Scientist: The target is a coil containing protein from unclassified Caudoviricetes: MNNPIYDLDELSITWQRIVSCSKGELSNALYKGVTDKLSSNMVKYLEGYEYDIDELSKSYQRIASVSGSDHKLSKLLLSKISEQL

The starting antibody Fv, with its heavy chain (HC) and light chain (LC) each numbered sequentially, is: VH: EVQLQESGPSLVKPSQTLSLTCSVTGDPNIKSAYSWIRKFPGNKLEYMGYISYFGNIFYHPSLKSRISITRDTSKNQYYLQLNSVTTEDTATYYCARGILKYWGQGTSVTVSS VL: DIVLTQSPATLSVTPGDSVSLSCRASQSVSNRLHWYQQKSHESPRLLIKYISKLESGIPSRFSGSGSGTDFTLSINSVETEDFGMYFCQQAQSLPKTFGGGTKLEIK

Co-folded model of the target and the binder:
């Protein structure tokens, strides 16, 4: 049986750090490469596995604080939160 | 208040395709995942698969050669198709939303020759 | 697949009794363990999510506890409307799986 390790908390913290602290320090290509990979991993975990509302809410706040509520990841997190309300 | 309702045939012959519809009303928020679950005689529940808000799909491995889950978001409908049915597919079929919080009433399907 | 084993298969009680229903997982399901009630001719009803979080509208006489692989649903002072089937369900791994159920019936 396959039980992969999922750390939404770590991914959302890393997203927040990269987006808030890397302004102007990374090339556009490197920044896009890193954020695309983080985004892909977050989507994979959120679509494949359940997280409780406390875990989802913390991650939402981190993503939305640096990327806004209209960002793809913010919308996905809100969708997952609404599934539990 | 959201409501889910399954519809489709109650009797299907072996080797045919079972097609069911889940209609969502009351609060048809399409930002949720929808799942299909069936209950066999003897009260055994089997999770069949889901379609997510973004359109990602999961199928139970034992069914993946025969199952199709699709949707029409303009109609707020979710569909289950199960090909090549046998008497072992006789069950009550449910659709459910989210973390399986909202369930339809269920539809009883008998596979018999 | 993660196998959930529920015990006992049937539990016969008198209204007013307090009971505990067991669910054991073949491997850790972390906190992704939910409990459902199903009465005759009805759909399953979510009672408790994430081990111990009572779903909105569910009476406080229901509670859940446990961790990892060993989980308990408790009903303090069973009422007549509580009789029926109870299922645990895990969402740690796909496919999601259900336990075989415990039938709670009147003595």
């Amino acid at each position: 049986m396959n039980n992969p390790i999922y750390d939404l908390d770590e991914l959302s913290i890393t997203w927040q750090r990269i987006v808030s602290c890397s302004k102007g320090e990374l090339s556009n290509a490197l920044y896009k490469g890193v954020t695309d990979k983080l985004s892909s991993n977050m989507v994979k975990y959120l679509e494949g596995y359940e997280y409780d509302i406390d875990e989802l809410s913390k991650s939402y706040q981190r993503i939305a604080s640096v990327s806004g509520s209209d960002h793809k990841l913010s919308k996905l997190l809100l969708s997952k939160i609404s599934e539990q309300l | 208040e959201v409501q889910l309702q399954e519809s489709g045939p109650s009797l299907v012959k072996p080797s045919q395709t079972l097609s069911l519809t889940c209609s969502v009303t009351g609060d048809p928020n399409i930002k949720s995942a929808y799942s299909w679950i069936r209950k066999f005689p003897g009260n055994k529940l089997e999770y069949m698969g889901y379609i997510s808000y973004f359109g990602n799909i999961f199928y139970h491995p034992s069914l993946k050669s025969r199952i199709s889950i699709t949707r029409d978001t303009s109609k707020n409908q979710y569909y289950l198709q199960l090909n090549s049915v046998t008497t072992e597919d006789t069950a009550t079929y449910y659709c459910a939303r989210g973390i399986l919080k909202y369930w339809g009433q269920g539809t009883s399907v008998t596979v018999s020759s | 697949d993660i196998v959930l084993t529920q015990s006992p298969a049937t539990l016969s009680v008198t209204p007013g009794d307090s009971v505990s229903l067991s669910c054991r997982a073949s491997q850790s399901v972390s906190n992704r363990l939910h409990w459902y009630q199903q009465k005759s001719h009805e759909s399953p009803r979510l009672l408790i999510k994430y081990i111990s979080k009572l779903e909105s509208g569910i009476p406080s006489r229901f509670s859940g506890s446990g961790s990892g692989t060993d989980f308990t649903l408790s009903i303090n002072s069973v009422e007549t409307e509580d009789f029926g089937m109870y299922f645990c369900q895990q969402a740690q791994s796909l496919p999601k799986t259900f336990g075989g159920g415990t039938k709670l019936e009147i003595k």

Colleague: All structures and outcomes here are computed predictions, and none has been measured experimentally.

Scientist: Does LC Arg32Val, in CDR-L1, gain or lose predicted affinity for the target?

Colleague: It is predicted to lose affinity. Neither the starting design nor the variant docks convincingly, so the comparison is uncertain and no contacts explain it. The start remains the template, the best design so far.

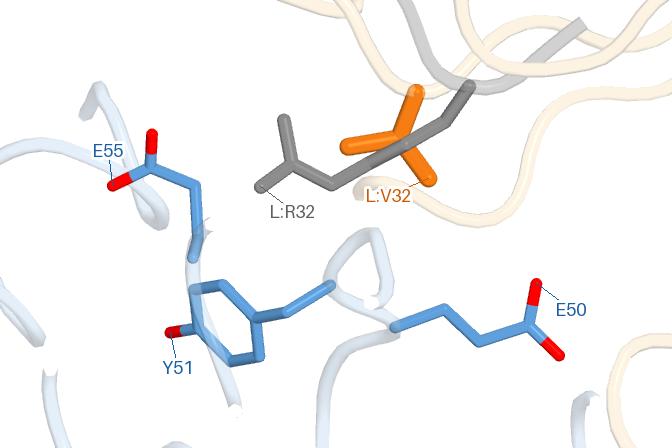
LC Arg32Val near target Glu50, Tyr51 and Glu55, with the old side chain gray, the new one orange and target residues blue. Throughout, dashed lines are the polar contacts of just the one model drawn; the description keeps to bonds found in a majority of the models.

Scientist: Would HC Tyr50Arg, in CDR-H2, hurt the binder's modelled grip?

Colleague: No, it should improve it, according to the prediction. A credible pose appears, in which the arginine forms a salt bridge with target Glu47 and hydrogen-bonds to its backbone. That pairing may outweigh the like charge of target Lys80 nearby. This becomes the template.

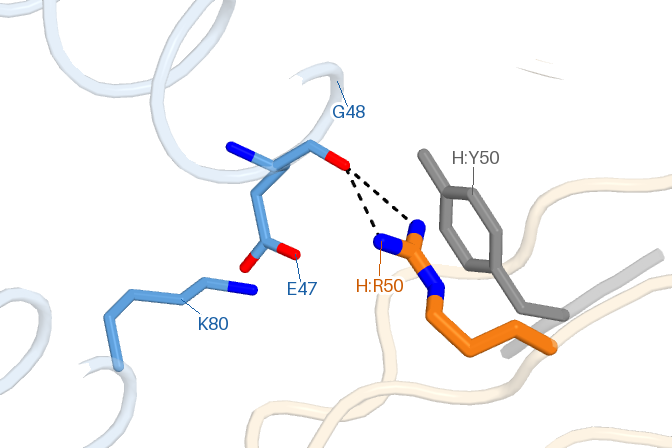
HC Tyr50Arg beside target Glu47, Gly48 and Lys80.

Scientist: How does LC Arg32Gln affect the computed thermodynamic favourability of binding?

Colleague: Predicted favourability drops sharply, and the pose becomes unreliable. In the template, LC Arg32 forms a salt bridge with target Glu55, rests against target Glu50 and hydrogen-bonds to that residue's backbone. Glutamine, like valine, is shorter and uncharged, so reach and positive charge probably matter. Arginine stays.

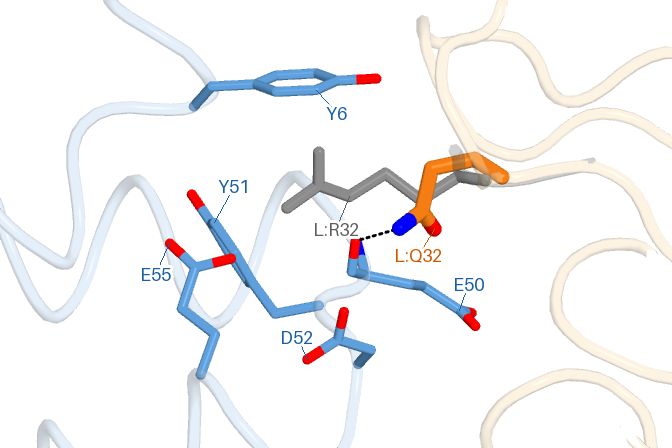
LC Arg32Gln with target Tyr6, Glu50, Tyr51, Asp52 and Glu55.

Scientist: Any predicted binding benefit from HC Ile99Ser, in CDR-H3?

Colleague: None; it is a large predicted liability. The isoleucine lies against target Glu50 and Gln84 and shares a backbone hydrogen bond with target Glu83. With serine, no dependable pose remains, perhaps because a small polar group cannot supply that packing.

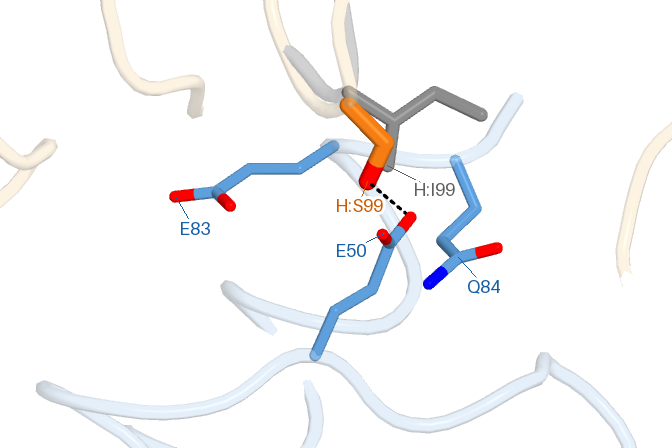
HC Ile99Ser near target Glu50, Glu83 and Gln84.

Scientist: Is LC Tyr50Arg, in CDR-L2, expected to bind less well than the template?

Colleague: Yes, much weaker binding is expected, with no convincing pose. The tyrosine spreads across target Glu50, Tyr51, Asp52 and Gln84, hydrogen-bonding to Glu50, Gln84 and the Tyr51 backbone. Although the patch is acidic, a flat ring seems to suit it better than a flexible positive charge.

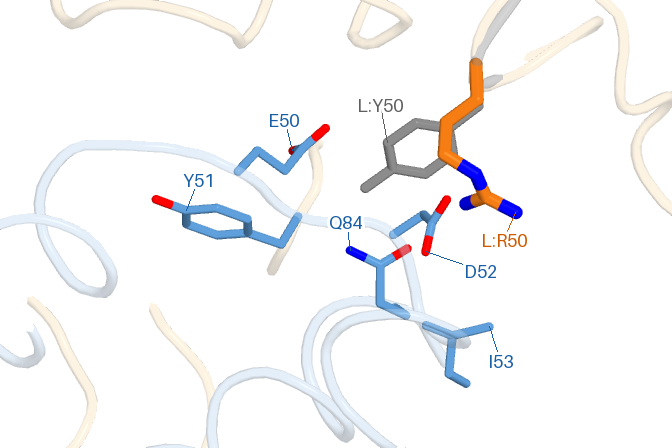
LC Tyr50Arg, overlaid on the earlier design's pose, with target Glu50, Tyr51, Asp52, Ile53 and Gln84.

Scientist: Does LC Leu94Arg, in CDR-L3, raise or lower the computed affinity?

Colleague: It lowers predicted affinity greatly, and the docking becomes uncertain. Leucine sits on target Gly48, where the absence of a side chain allows close approach to the helix. A long, charged residue may fit poorly there. The template is unchanged.

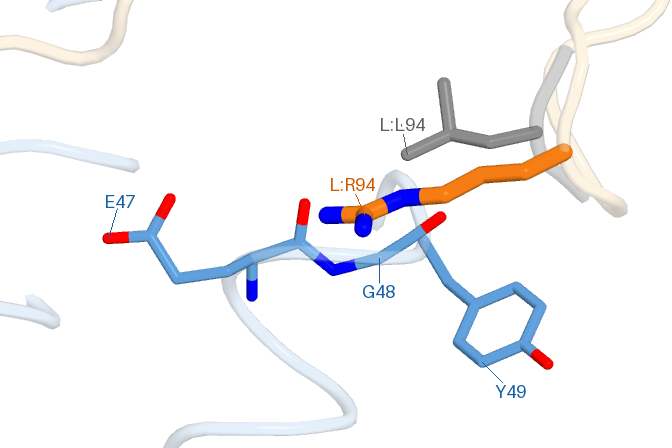
LC Leu94Arg, superimposed on the earlier design's pose, near target Glu47, Gly48 and Tyr49.

Scientist: Is LC Gln92Phe, in the same loop, predicted to loosen the grip?

Colleague: No, the modelled grip improves. Glutamine only grazes target Asn3, Tyr6 and Tyr49, whereas phenylalanine settles against target Pro4, and aromatic rings pair well with proline. LC Arg32 also picks up target Ile5, although LC Tyr50 loses its packing on target Tyr51. The mutation joins the template.

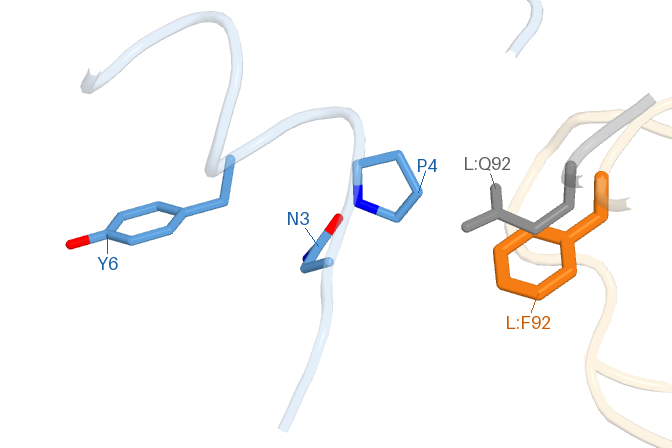
LC Gln92Phe beside target Asn3, Pro4 and Tyr6.

Scientist: What does HC Ile99Met do to the modelled favourability of binding?

Colleague: It falls steeply in the prediction. No trustworthy pose replaces the one where isoleucine meets target Glu50, Glu83 and Gln84. Methionine is also hydrophobic, so isoleucine's compact, branched shape may be what counts. We keep it.

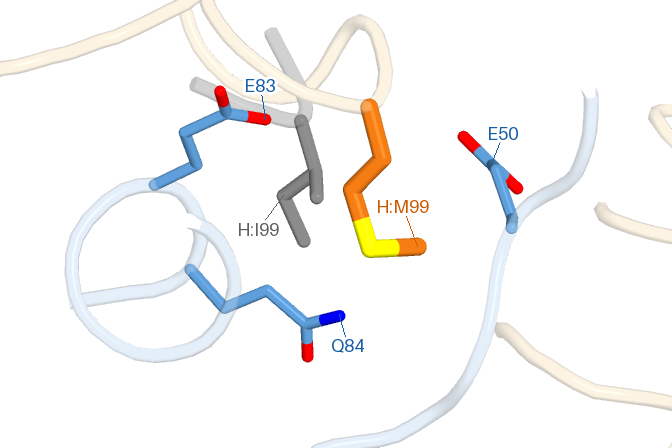
HC Ile99Met with target Glu50, Glu83 and Gln84.

Scientist: Is there any benefit from HC Arg50Tyr + LC Tyr50Trp + LC Pro95Gln?

Colleague: Yes, a predicted benefit, and all three are carried forward. At HC position 50, arginine's backbone bond to target Glu47 and its proximity to target Lys80 give way to tyrosine packing on target Gly48. The LC tryptophan covers target Glu50, Tyr51 and Asp52 but lacks the old tyrosine's hydrogen bonds. LC position 95, in CDR-L3, has no lasting contact either way.

Elsewhere, HC Ser32 gains a hydrogen bond to target Glu83, and HC Ser52 and Tyr53 engage target Glu47, while HC Ala33, Phe54 and Asn56 each lose some packing. No single mutation can take the credit, but the arginine is evidently dispensable in this setting.

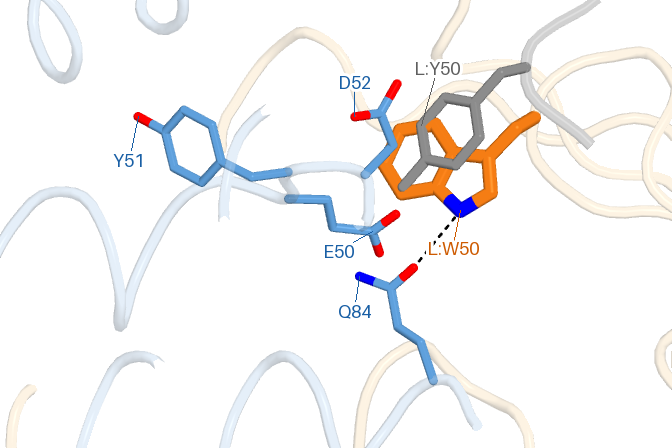
LC Tyr50Trp with target Glu50, Tyr51, Asp52 and Gln84.

Scientist: Is weaker binding predicted for HC Ile99Asn + LC Phe92Ile + LC Leu94Phe?

Colleague: Yes, predicted binding is far weaker. HC Asn99 keeps target Glu50 but loses target Gln84. LC Ile92 touches target Ile5 instead of Pro4, and LC Phe94 adds target Lys44 to leucine's contacts with Gly48 and Tyr49. LC Lys49 gains a salt bridge to target Glu50, while LC Lys96 stops packing there. Earlier rounds make the loss of HC Ile99 a suspect, but the effects cannot be separated. None is kept.

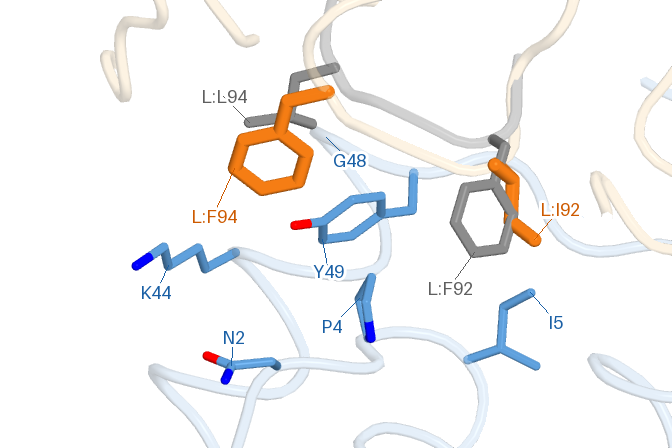
LC Leu94Phe + LC Phe92Ile with target Asn2, Pro4, Ile5, Lys44, Gly48 and Tyr49.

Scientist: Is HC Phe54Ile, in CDR-H2, expected to gain or lose affinity?

Colleague: It loses a great deal of predicted affinity. Phenylalanine spans two target helices, touching Glu47 on one and Lys72 and Leu76 on the other, while its backbone hydrogen-bonds to Glu47. Isoleucine retains only the Glu47 packing, and HC Asn56 loses its hydrogen bond to that residue too. Bridging the helices probably takes a ring's reach.

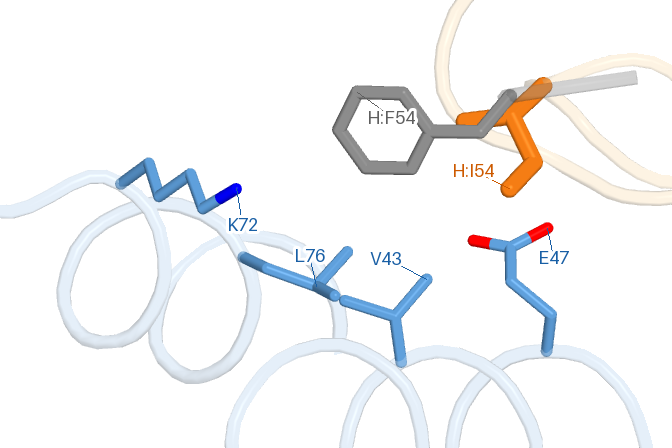
HC Phe54Ile near target Val43, Glu47, Lys72 and Leu76.

Scientist: Would LC Ala91Tyr, in CDR-L3, harm the predicted hold on the target?

Colleague: Yes, the computed hold weakens severely. Both residues touch target Glu50, but with tyrosine that glutamate loses a hydrogen bond from LC His34 and packing from LC Lys96. The ring likely crowds the pocket, so alanine stays.

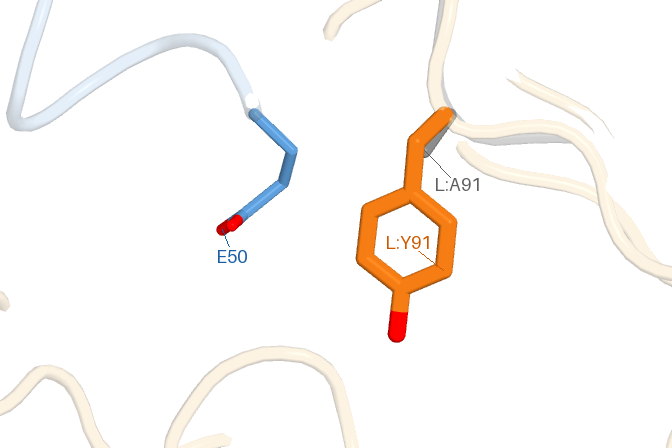
LC Ala91Tyr beside target Glu50.

Scientist: How is the computed favourability of binding affected by LC Trp50Phe?

Colleague: It is predicted to stay about the same. Phenylalanine covers target Glu50, Tyr51 and Asp52 as tryptophan does and adds Gln84, while LC Lys53 gains a salt bridge to target Asp54. Those additions bring no clear advantage, suggesting that either ring serves. The template keeps tryptophan.

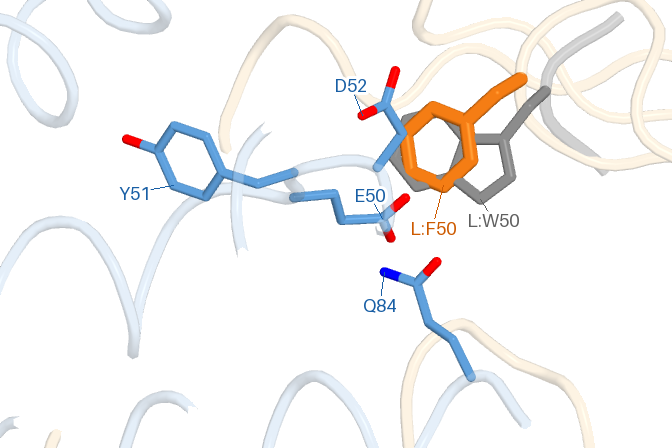
LC Trp50Phe with target Glu50, Tyr51, Asp52 and Gln84.

Scientist: Any benefit from HC Asn56Thr, in CDR-H2?

Colleague: No, it is a predicted liability. Asparagine hydrogen-bonds to target Glu47, which threonine only brushes, probably because its polar group has less reach. LC Phe92 also loses contact with target Pro4. Asparagine is retained.

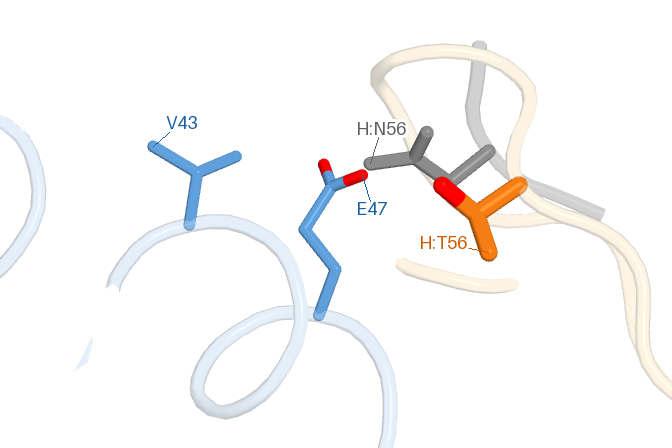
HC Asn56Thr near target Val43 and Glu47.

Scientist: Is HC Ser52Ile, also in CDR-H2, predicted to bind less well than the template?

Colleague: Yes, far weaker binding is predicted, and no reliable pose emerges. Serine nestles against target Glu47 and hydrogen-bonds to it. Isoleucine removes the hydroxyl and adds nonpolar bulk beside a charge, and either could be costly.

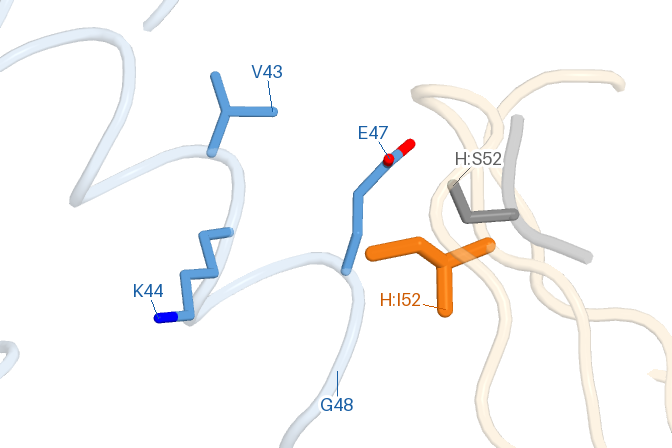
HC Ser52Ile, placed on the earlier design's pose, with target Val43, Lys44, Glu47 and Gly48.

Scientist: Does the modelled affinity rise or fall with HC Phe54Tyr?

Colleague: Predicted affinity rises. Tyrosine preserves phenylalanine's packing on target Glu47, Lys72 and Leu76, along with the backbone hydrogen bond, and also reaches target Val43. HC Lys31 now touches target Leu76 as well. The gain may come from a fuller fit between the helices, since no hydrogen bond from the hydroxyl appears. This becomes the template.

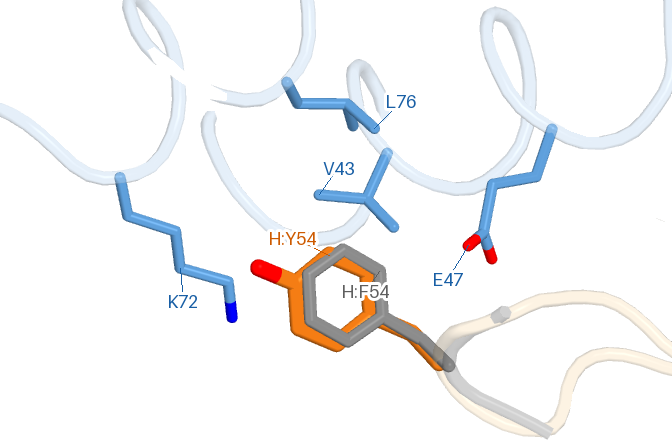
HC Phe54Tyr with target Val43, Glu47, Lys72 and Leu76.

Scientist: Which design comes out best overall?

Colleague: That one, which differs from the start by HC Phe54Tyr + LC Tyr50Trp + LC Gln92Phe + LC Pro95Gln. It is predicted to bind far better than the start, with a confidently modelled interface. Its sequence is: VH: EVQLQESGPSLVKPSQTLSLTCSVTGDPNIKSAYSWIRKFPGNKLEYMGYISYYGNIFYHPSLKSRISITRDTSKNQYYLQLNSVTTEDTATYYCARGILKYWGQGTSVTVSS VL: DIVLTQSPATLSVTPGDSVSLSCRASQSVSNRLHWYQQKSHESPRLLIKWISKLESGIPSRFSGSGSGTDFTLSINSVETEDFGMYFCQQAFSLQKTFGGGTKLEIK

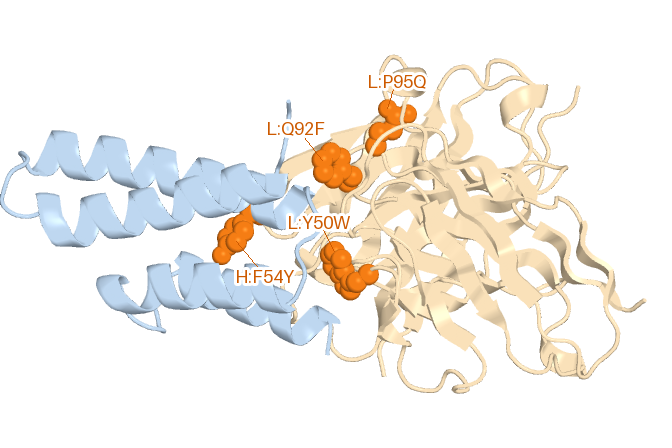
The whole final complex, with the target pale blue, the binder pale orange and side chains that differ from the start as orange spheres.

Scientist: So what does this target want from a binder?

Colleague: The predictions favour a close fit around two target glutamates. Glu47 takes hydrogen bonds from the small polar HC Ser52 and Asn56, with an aromatic at HC position 54, preferably tyrosine, reaching across to target Lys72 and Leu76. Target Glu50 is enclosed by branched HC Ile99, small LC Ala91, hydrogen-bonding LC His34 and an aromatic at LC position 50. Beyond those, they favour LC Arg32 for its salt bridge to target Glu55, LC Phe92 on target Pro4 and nonpolar LC Leu94 over target Gly48.

They disfavour extra bulk at HC position 52 or LC position 91, losing the ring at HC position 54, and replacing HC Ile99, HC Asn56 or LC Arg32. Despite the acidic surface, they also argue against arginine at LC positions 50 and 94, where shape appears to count for more than charge.